Interviewer: The target is a DUF5318 domain-containing protein from Actinomycetota, possibly just one domain of it: MSSSSVRRDQAPEIDLVLDPAKPRAILEFALERNSVLAAIRSSENLVEDPCDAHPYLLKAANFHGELTTRECPVCETQPLVELRYVYGKELGPYSGRIKSKFELDQMAYRHGNLKVFVVEVCTGCSWNYLIRSYAIGDGRARKPLRRSRDWLD

The starting minibinder is: QEEEEEDFDFDFDGDGDGGSDPAYYFALFIIRQYLKSKASRSRHRRQLAEAKEAARFFLENVDGLNEEIREVLRAFLAQ

Here is the predicted structure of the unmutated complex.
């Protein structure tokens, strides 16, 4: 042990996640989406109206929706917007909120693992669909956020 | 045919109350996605699994969810 004692910081574990903002565990639901659309076009009716966005989802889309270049596949009259919902244990009471792509990129460096749902919405006809999910974060667990600590006992 | 009194409660981000409103409406979206997936269950298994994972997370980790929505999420998971 006549060590020079300089090996304190020789093995950071950051190689678990090289780019925290790069999506991982990506699930694309394009084939499922096409299946629903094909069913709509080939028959009518079965029971579920696919243009069934809750009024709150529509308001979120109007306030926070990120415009895309893709036309609504049902009404064909206007482009879709996208919403990104995020949840994770570290977010505590803030799970289920909508964040922009920019905000998520920043959050990925502050949280170990967050799940993101990407939802497309047509604000004209109420089509809505979960098109993709993925994870972000740097793999390093942190204490969950707390809201009630603001009043500090 | 009655849906005219929801216009006043769309400020879901601003009220610091703790996310019962955002979590509640995200849970409603999850439930509605499940209903769409019933139309073609075998093709939507991955989407359903993601929705069930989110529903389980919300029941276990988000305090303050309305009890009515908690019951619906439990029924969803029991399927």
């Amino acid at each position: 042990m006549s060590s020079s004692s300089v090996r304190r910081d020789q093995a950071p574990e950051i190689d678990l996640v090289l780019d925290p903002a790069k999506p991982r565990a990506i699930l694309e639901f394009a084939l499922e989406r096409n299946s629903v659309l094909a069913a709509i076009r080939s028959s009518e009716n079965l029971v579920e109206d696919p243009c069934d966005a809750h009024p709150y989802l529509l308001k979120a889309a109007n306030f926070h929706g990120e415009l895309t270049t893709r036309e609504c596949p049902v009404c064909e009259t206007q482009p879709l917007v996208e919403l990104r919902y995020v949840y994770g244990k570290e977010l505590g009471p803030y799970s289920g909120r909508i964040k922009s792509k920019f905000e998520l990129d920043q959050m990925a460096y502050r949280h170990g693992n967050l799940k993101v749902f990407v939802v497309e919405v047509c604000t004209g006809c109420s089509w809505n669909y979960l098109i993709r999910s993925y994870a972000i974060g740097d793999g390093r667990a942190r204490k969950p956020l707390r809201r009630s600590r603001d009043w500090l006992d | 045919q009655e849906e005219e009194e929801e216009d006043f409660d769309f400020d879901f981000d601003g009220d610091g109350d703790g996310g019962s409103d955002p979590a509640y409406y995200f849970a409603l979206f999850i439930i509605r996605q499940y209903l769409k997936s019933k139309a073609s269950r075998s093709r939507h298994r991955r989407q359903l699994a993601e929705a069930k994972e989110a529903a389980r997370f919300f029941l276990e980790n988000v305090d303050g969810l309305n009890e009515e929505i908690r019951e619906v999420l439990r029924a969803f998971l029991a399927q």

Designer: All structures and changes in binding here are computed, not measured.

Interviewer: The first trial puts valine in place of both Ser37 and Arg43 of the binder. Good or bad for predicted binding?

Designer: Very bad. Ser37, on the second helix, has no lasting target contact, while Arg43, in the following loop, rests against the target's Ser35. The variant has no reliable pose, so I can't blame either replacement. The starting design remains the parent sequence.

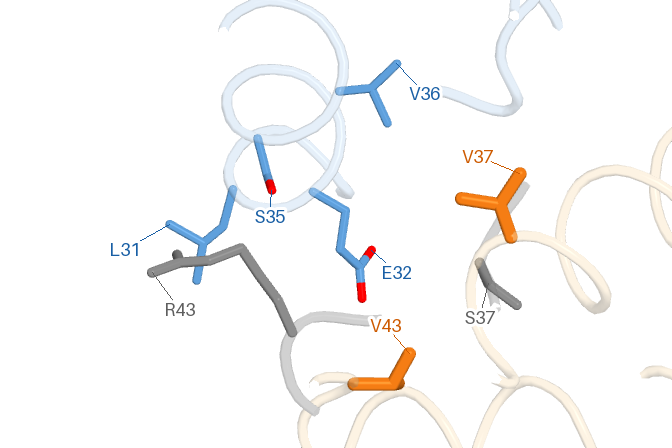
Valine in place of Ser37 and Arg43 near the target's Glu32, Ser35 and Val36, with old side chains gray, new ones orange and target residues blue. Only one of the repeated predictions is pictured each time, with dashes for its possible hydrogen bonds; the discussion ignores those that don't recur across predictions.

Interviewer: Does leucine in place of Ala51 weaken or strengthen predicted binding?

Designer: It strengthens it. Ala51, on the third helix, makes no steady contact, whereas leucine reaches the target's Leu130, probably adding buried hydrophobic surface. The binder shifts, giving up its His44 hydrogen bond to the target's Tyr129 and its Arg46 packing against the target's Phe29. Leu51 joins the parent sequence.

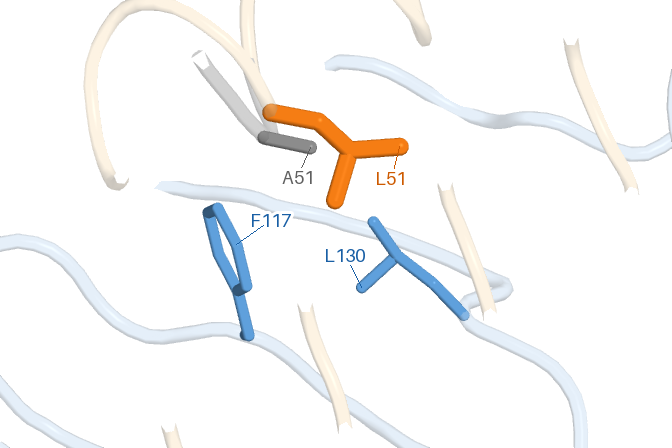
Leucine in place of Ala51, with the target's Phe117 and Leu130.

Interviewer: Do asparagine in place of Phe26 and isoleucine in place of the binder's Phe29 weaken the modelled interaction?

Designer: Yes, severely, and no dependable pose emerges. Both rings project from the second helix: Phe26 lies against the target's Tyr85, Tyr87, Gly96 and Phe117, and Phe29 against its Tyr85, Val119 and Leu130. Smaller side chains presumably leave that surface poorly covered, though this trial can't separate their effects.

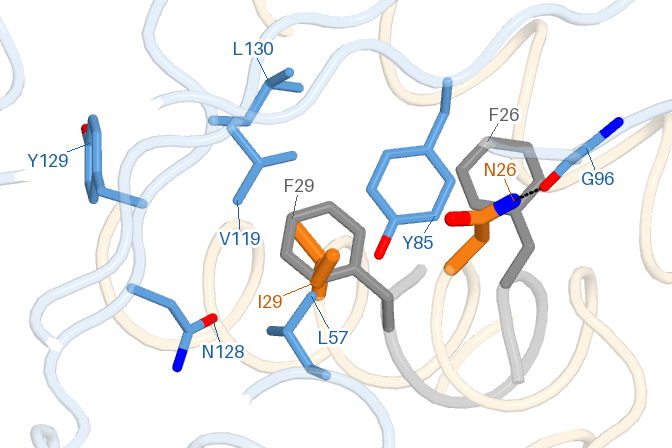
Asparagine in place of Phe26 and isoleucine in place of Phe29, with the target's Tyr85, Gly96, Val119 and Leu130.

Interviewer: Judge asparagine in place of Phe26 alone. Does predicted binding drop?

Designer: Yes, it drops sharply. Asparagine touches and hydrogen-bonds to the target's Tyr87 but loses the ring's other partners. The pose moves, and the binder's Gln47 lets go of the target's Tyr129 and Leu130. A small polar group seems a poor substitute in this aromatic patch.

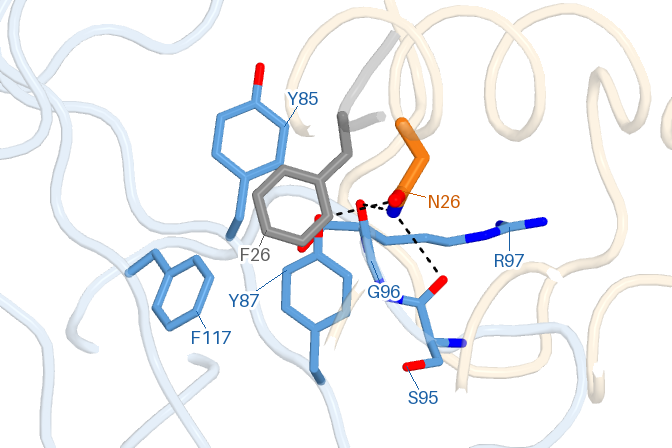
Asparagine in place of Phe26, with the target's Tyr85, Tyr87, Gly96 and Phe117.

Interviewer: True or false: asparagine in place of Asp17 would cost the binder some predicted binding.

Designer: False; binding is retained. Neither residue at this loop position keeps contact with the target, so the charge appears unimportant. The parent sequence keeps Asp17.

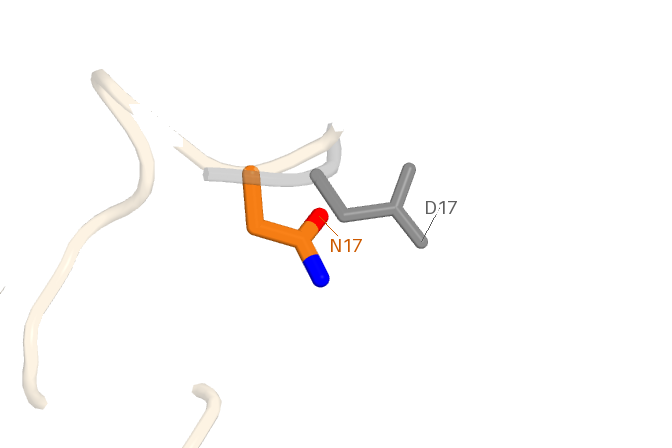
Asparagine in place of Asp17, with no target residue close enough to draw.

Interviewer: Is histidine in place of Gln47, with lysine in place of Glu53, predicted to improve on the parent sequence?

Designer: No, it's a long step backward, with no trustworthy pose. Both sit on the third helix. Gln47 packs against the target's Phe29, Glu32 and Tyr129, and hydrogen-bonds to Tyr129 and the Leu130 backbone. Glu53 forms a salt bridge with the target's Lys115. Histidine may disrupt those hydrogen bonds, and lysine may repel Lys115; either could contribute.

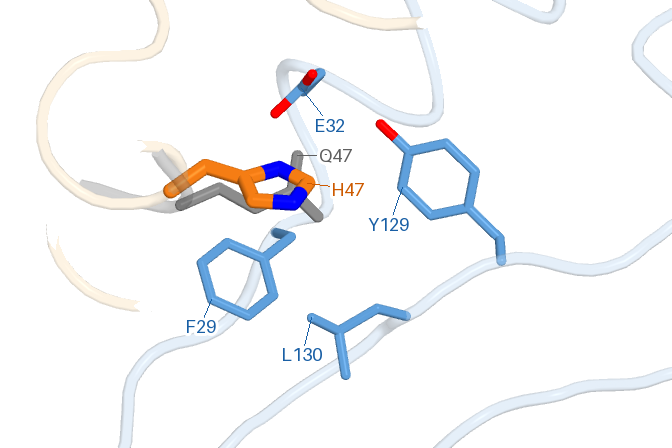
Histidine in place of Gln47, with the target's Phe29, Glu32, Tyr129 and Leu130.

Interviewer: Isoleucine in place of Glu53: good or bad for modelled binding?

Designer: Neither. The salt bridge to the target's Lys115 disappears, and isoleucine only grazes its Tyr87. That bridge looks dispensable, perhaps because the binder's Glu50 also pairs with Lys115. The parent sequence stays as it is.

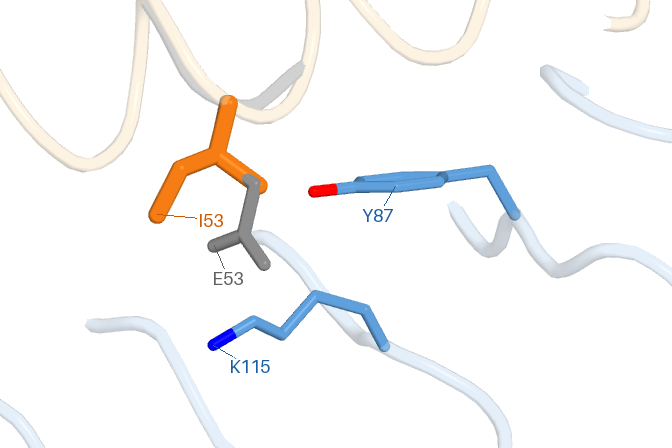
Isoleucine in place of Glu53, with the target's Tyr87 and Lys115.

Interviewer: Do arginine in place of Gln33 and aspartate in place of Glu53 weaken or strengthen predicted binding?

Designer: They weaken it greatly. Gln33, on the second helix, packs against the target's Tyr129 and Leu130 and hydrogen-bonds to the Leu130 backbone. Arginine merely brushes Asn128 and Tyr129 there, aspartate loses the Lys115 bridge, and the binder shifts. Since isoleucine gives up that bridge harmlessly, I suspect the arginine, but it isn't tested alone.

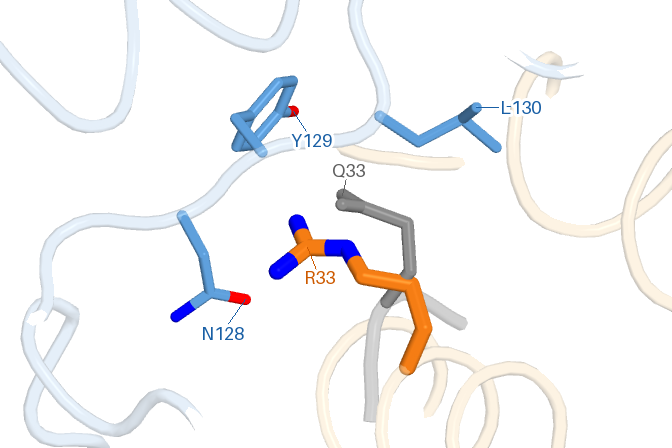
Arginine in place of Gln33, with the target's Asn128, Tyr129 and Leu130.

Interviewer: Do glutamate in place of Asp7 and histidine in place of Lys36 weaken the predicted interaction?

Designer: No, it tightens. Loop position 7 makes no steady contact either way. Lys36, on the second helix, has a salt bridge to the target's Asp52 and hydrogen bonds to its Asn128 and Pro50 backbone. Histidine instead packs against the target's Glu48 and hydrogen-bonds to Asp52. The contacts point to position 36, but the gain belongs to the pair, and both enter the parent sequence.

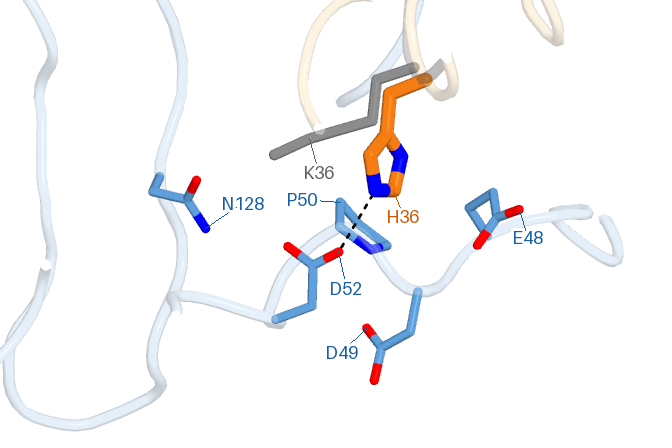
Histidine in place of Lys36, with the target's Glu48, Pro50, Asp52 and Asn128.

Interviewer: Judge aspartate in place of both Glu7 and Asn61. Does computed binding drop?

Designer: Yes, it drops. Position 7 still has no steady partner, and position 61, on the third helix, only skims the target's Lys89 as either residue. The contacts don't explain the loss, so Glu7 and Asn61 stay without either earning the credit.

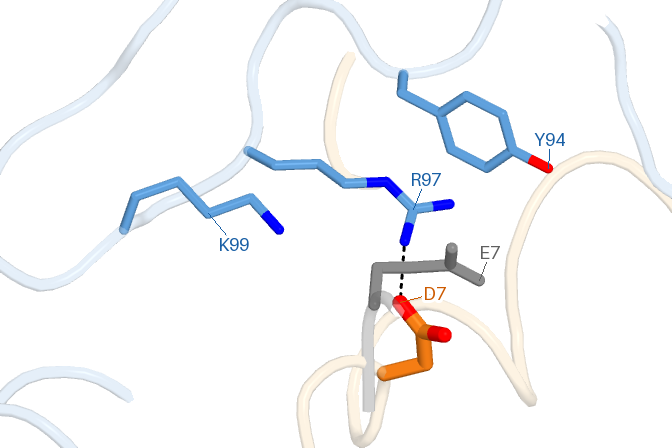
Aspartate in place of Glu7, with the target's Tyr94, Arg97 and Lys99.

Interviewer: True or false: alanine in place of Glu4 would cost some predicted binding.

Designer: True, binding is lost. Glu4, on the first helix, has no lasting contact, and alanine just grazes the target's Tyr94. Elsewhere, the binder's His36 leaves the target's Glu48 while other contacts form, so the cause is unclear.

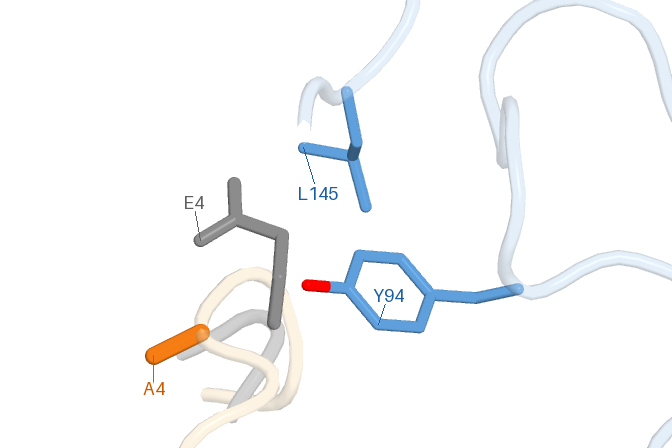
Alanine in place of Glu4, with the target's Tyr94 and Leu145.

Interviewer: Is alanine in place of Pro22 a predicted improvement?

Designer: No, it's roughly equal. Both residues pack against the target's Arg97 from the start of the second helix, so the proline ring seems unnecessary for that contact. The parent sequence keeps Pro22.

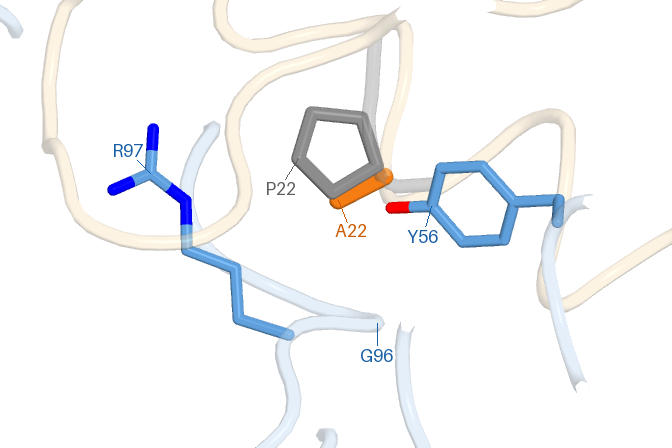
Alanine in place of Pro22, with the target's Tyr56, Gly96 and Arg97.

Interviewer: Arginine in place of Glu7, with glutamate in place of Arg32: good or bad for predicted binding?

Designer: Bad. Position 7 again holds no steady contact. In the parent sequence, Arg32 on the second helix does much of what Lys36 once did, forming a salt bridge with the target's Asp52 and hydrogen bonds to its Asn128 and Pro50 backbone. Glutamate loses these and puts negative charge beside Asp52. Repulsion is plausible, although the replacements aren't separated.

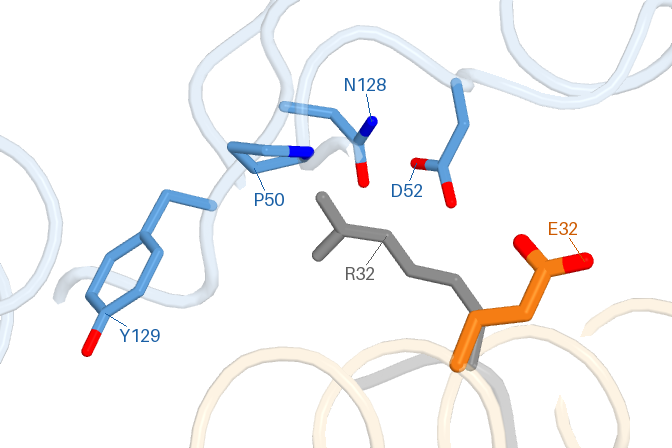
Glutamate in place of Arg32, with the target's Pro50, Asp52, Asn128 and Tyr129.

Interviewer: Does tryptophan in place of Phe8 weaken or strengthen modelled binding?

Designer: It weakens it. Phe8 sits in a loop without a steady partner, and tryptophan makes only glancing contact with the target's Tyr56. Those contacts don't account for the decline.

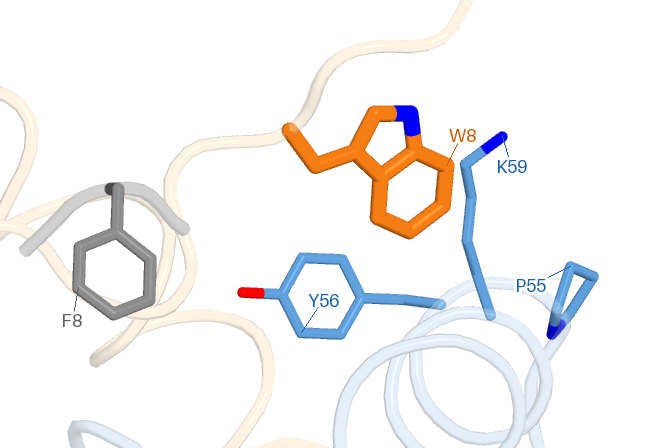
Tryptophan in place of Phe8, with the old binder laid onto the new pose, near the target's Pro55, Tyr56 and Lys59.

Interviewer: Does glutamate in place of Leu51 weaken the predicted interaction?

Designer: Yes, greatly. Leucine's packing against the target's Leu130 dwindles to a faint touch, the pose changes, and the binder's His36 loses the target's Glu48. Together with leucine's advantage over alanine, this suggests a site that rewards hydrophobic bulk and resists a carboxylate.

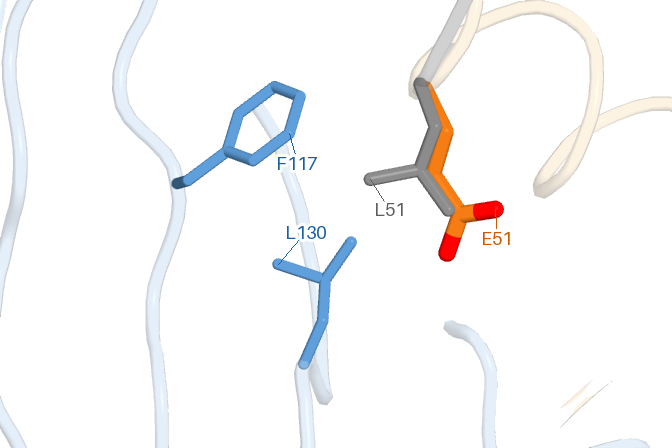
Glutamate in place of Leu51, with the target's Phe117 and Leu130.

Interviewer: Judge tryptophan in place of Phe58. Does predicted binding drop?

Designer: Yes, steeply. Phe58, on the third helix, lies against the target's Tyr87 and Gly96. Tryptophan keeps both and adds Ser95, but the binder moves, and its Tyr25, Phe29 and Gln33 lose packing against the target's His54, Leu130 and Tyr129, respectively. The larger ring may pry the second helix out of position.

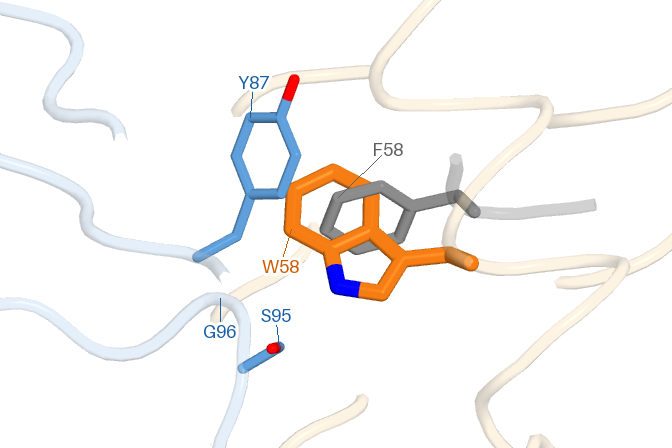
Tryptophan in place of Phe58, with the target's Tyr87, Ser95 and Gly96.

Interviewer: True or false: glutamate in place of Arg41, with histidine in place of Gln47, would cost predicted binding.

Designer: True, a great deal. Loop position 41 has no steady contact before or after. Histidine still packs against the target's Phe29 and Glu32, but the hydrogen bonds to Tyr129 and Leu130 vanish and the pose shifts. Both variants carrying His47 fare badly, which implicates it without isolating it.

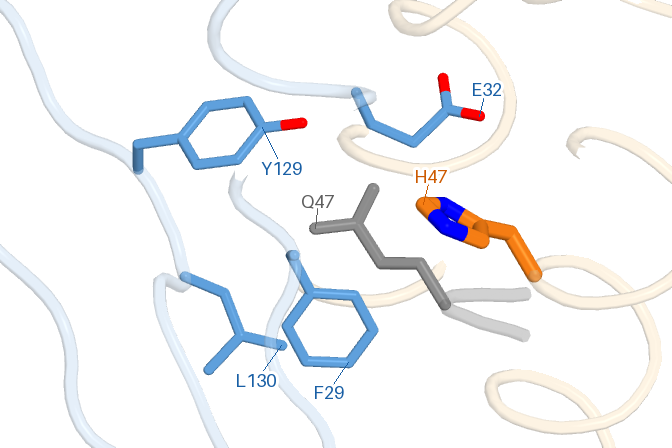
Histidine in place of Gln47, with the target's Phe29, Glu32, Tyr129 and Leu130.

Interviewer: Which design is best overall?

Designer: The one carrying Glu7, His36 and Leu51. It is predicted to bind far better than the start, with a confidently modelled interface: QEEEEEEFDFDFDGDGDGGSDPAYYFALFIIRQYLHSKASRSRHRRQLAELKEAARFFLENVDGLNEEIREVLRAFLAQ

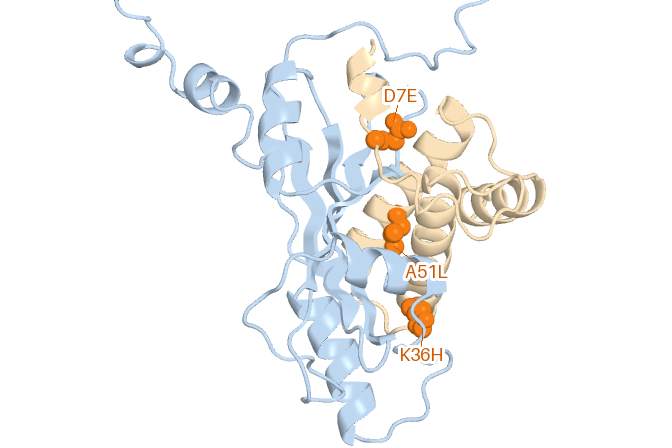
The final complex, with the target pale blue, the binder pale orange and side chains that differ from the start as orange spheres.

Interviewer: What does this target want from a binder?

Designer: The predictions favor hydrophobic packing from the second and third helices: phenylalanine at binder positions 26 and 58 against the target's Tyr87 and Gly96, and leucine at 51 against its Leu130, which the binder's Phe29 also covers. On evidence from paired replacements, they also favor glutamines at 33 and 47 to hydrogen-bond to the target's Leu130 backbone, and Arg32 and His36, the latter alongside Glu7, facing its Asp52.

Positions 17, 22 and 53 tolerate the single replacements tried, whereas Glu4 and Phe8 are best kept despite lacking steady contacts. The predictions argue against a small polar residue at 26, a carboxylate at 51, a larger ring at 58 and, less certainly, negative charge at 32 or histidine at 47.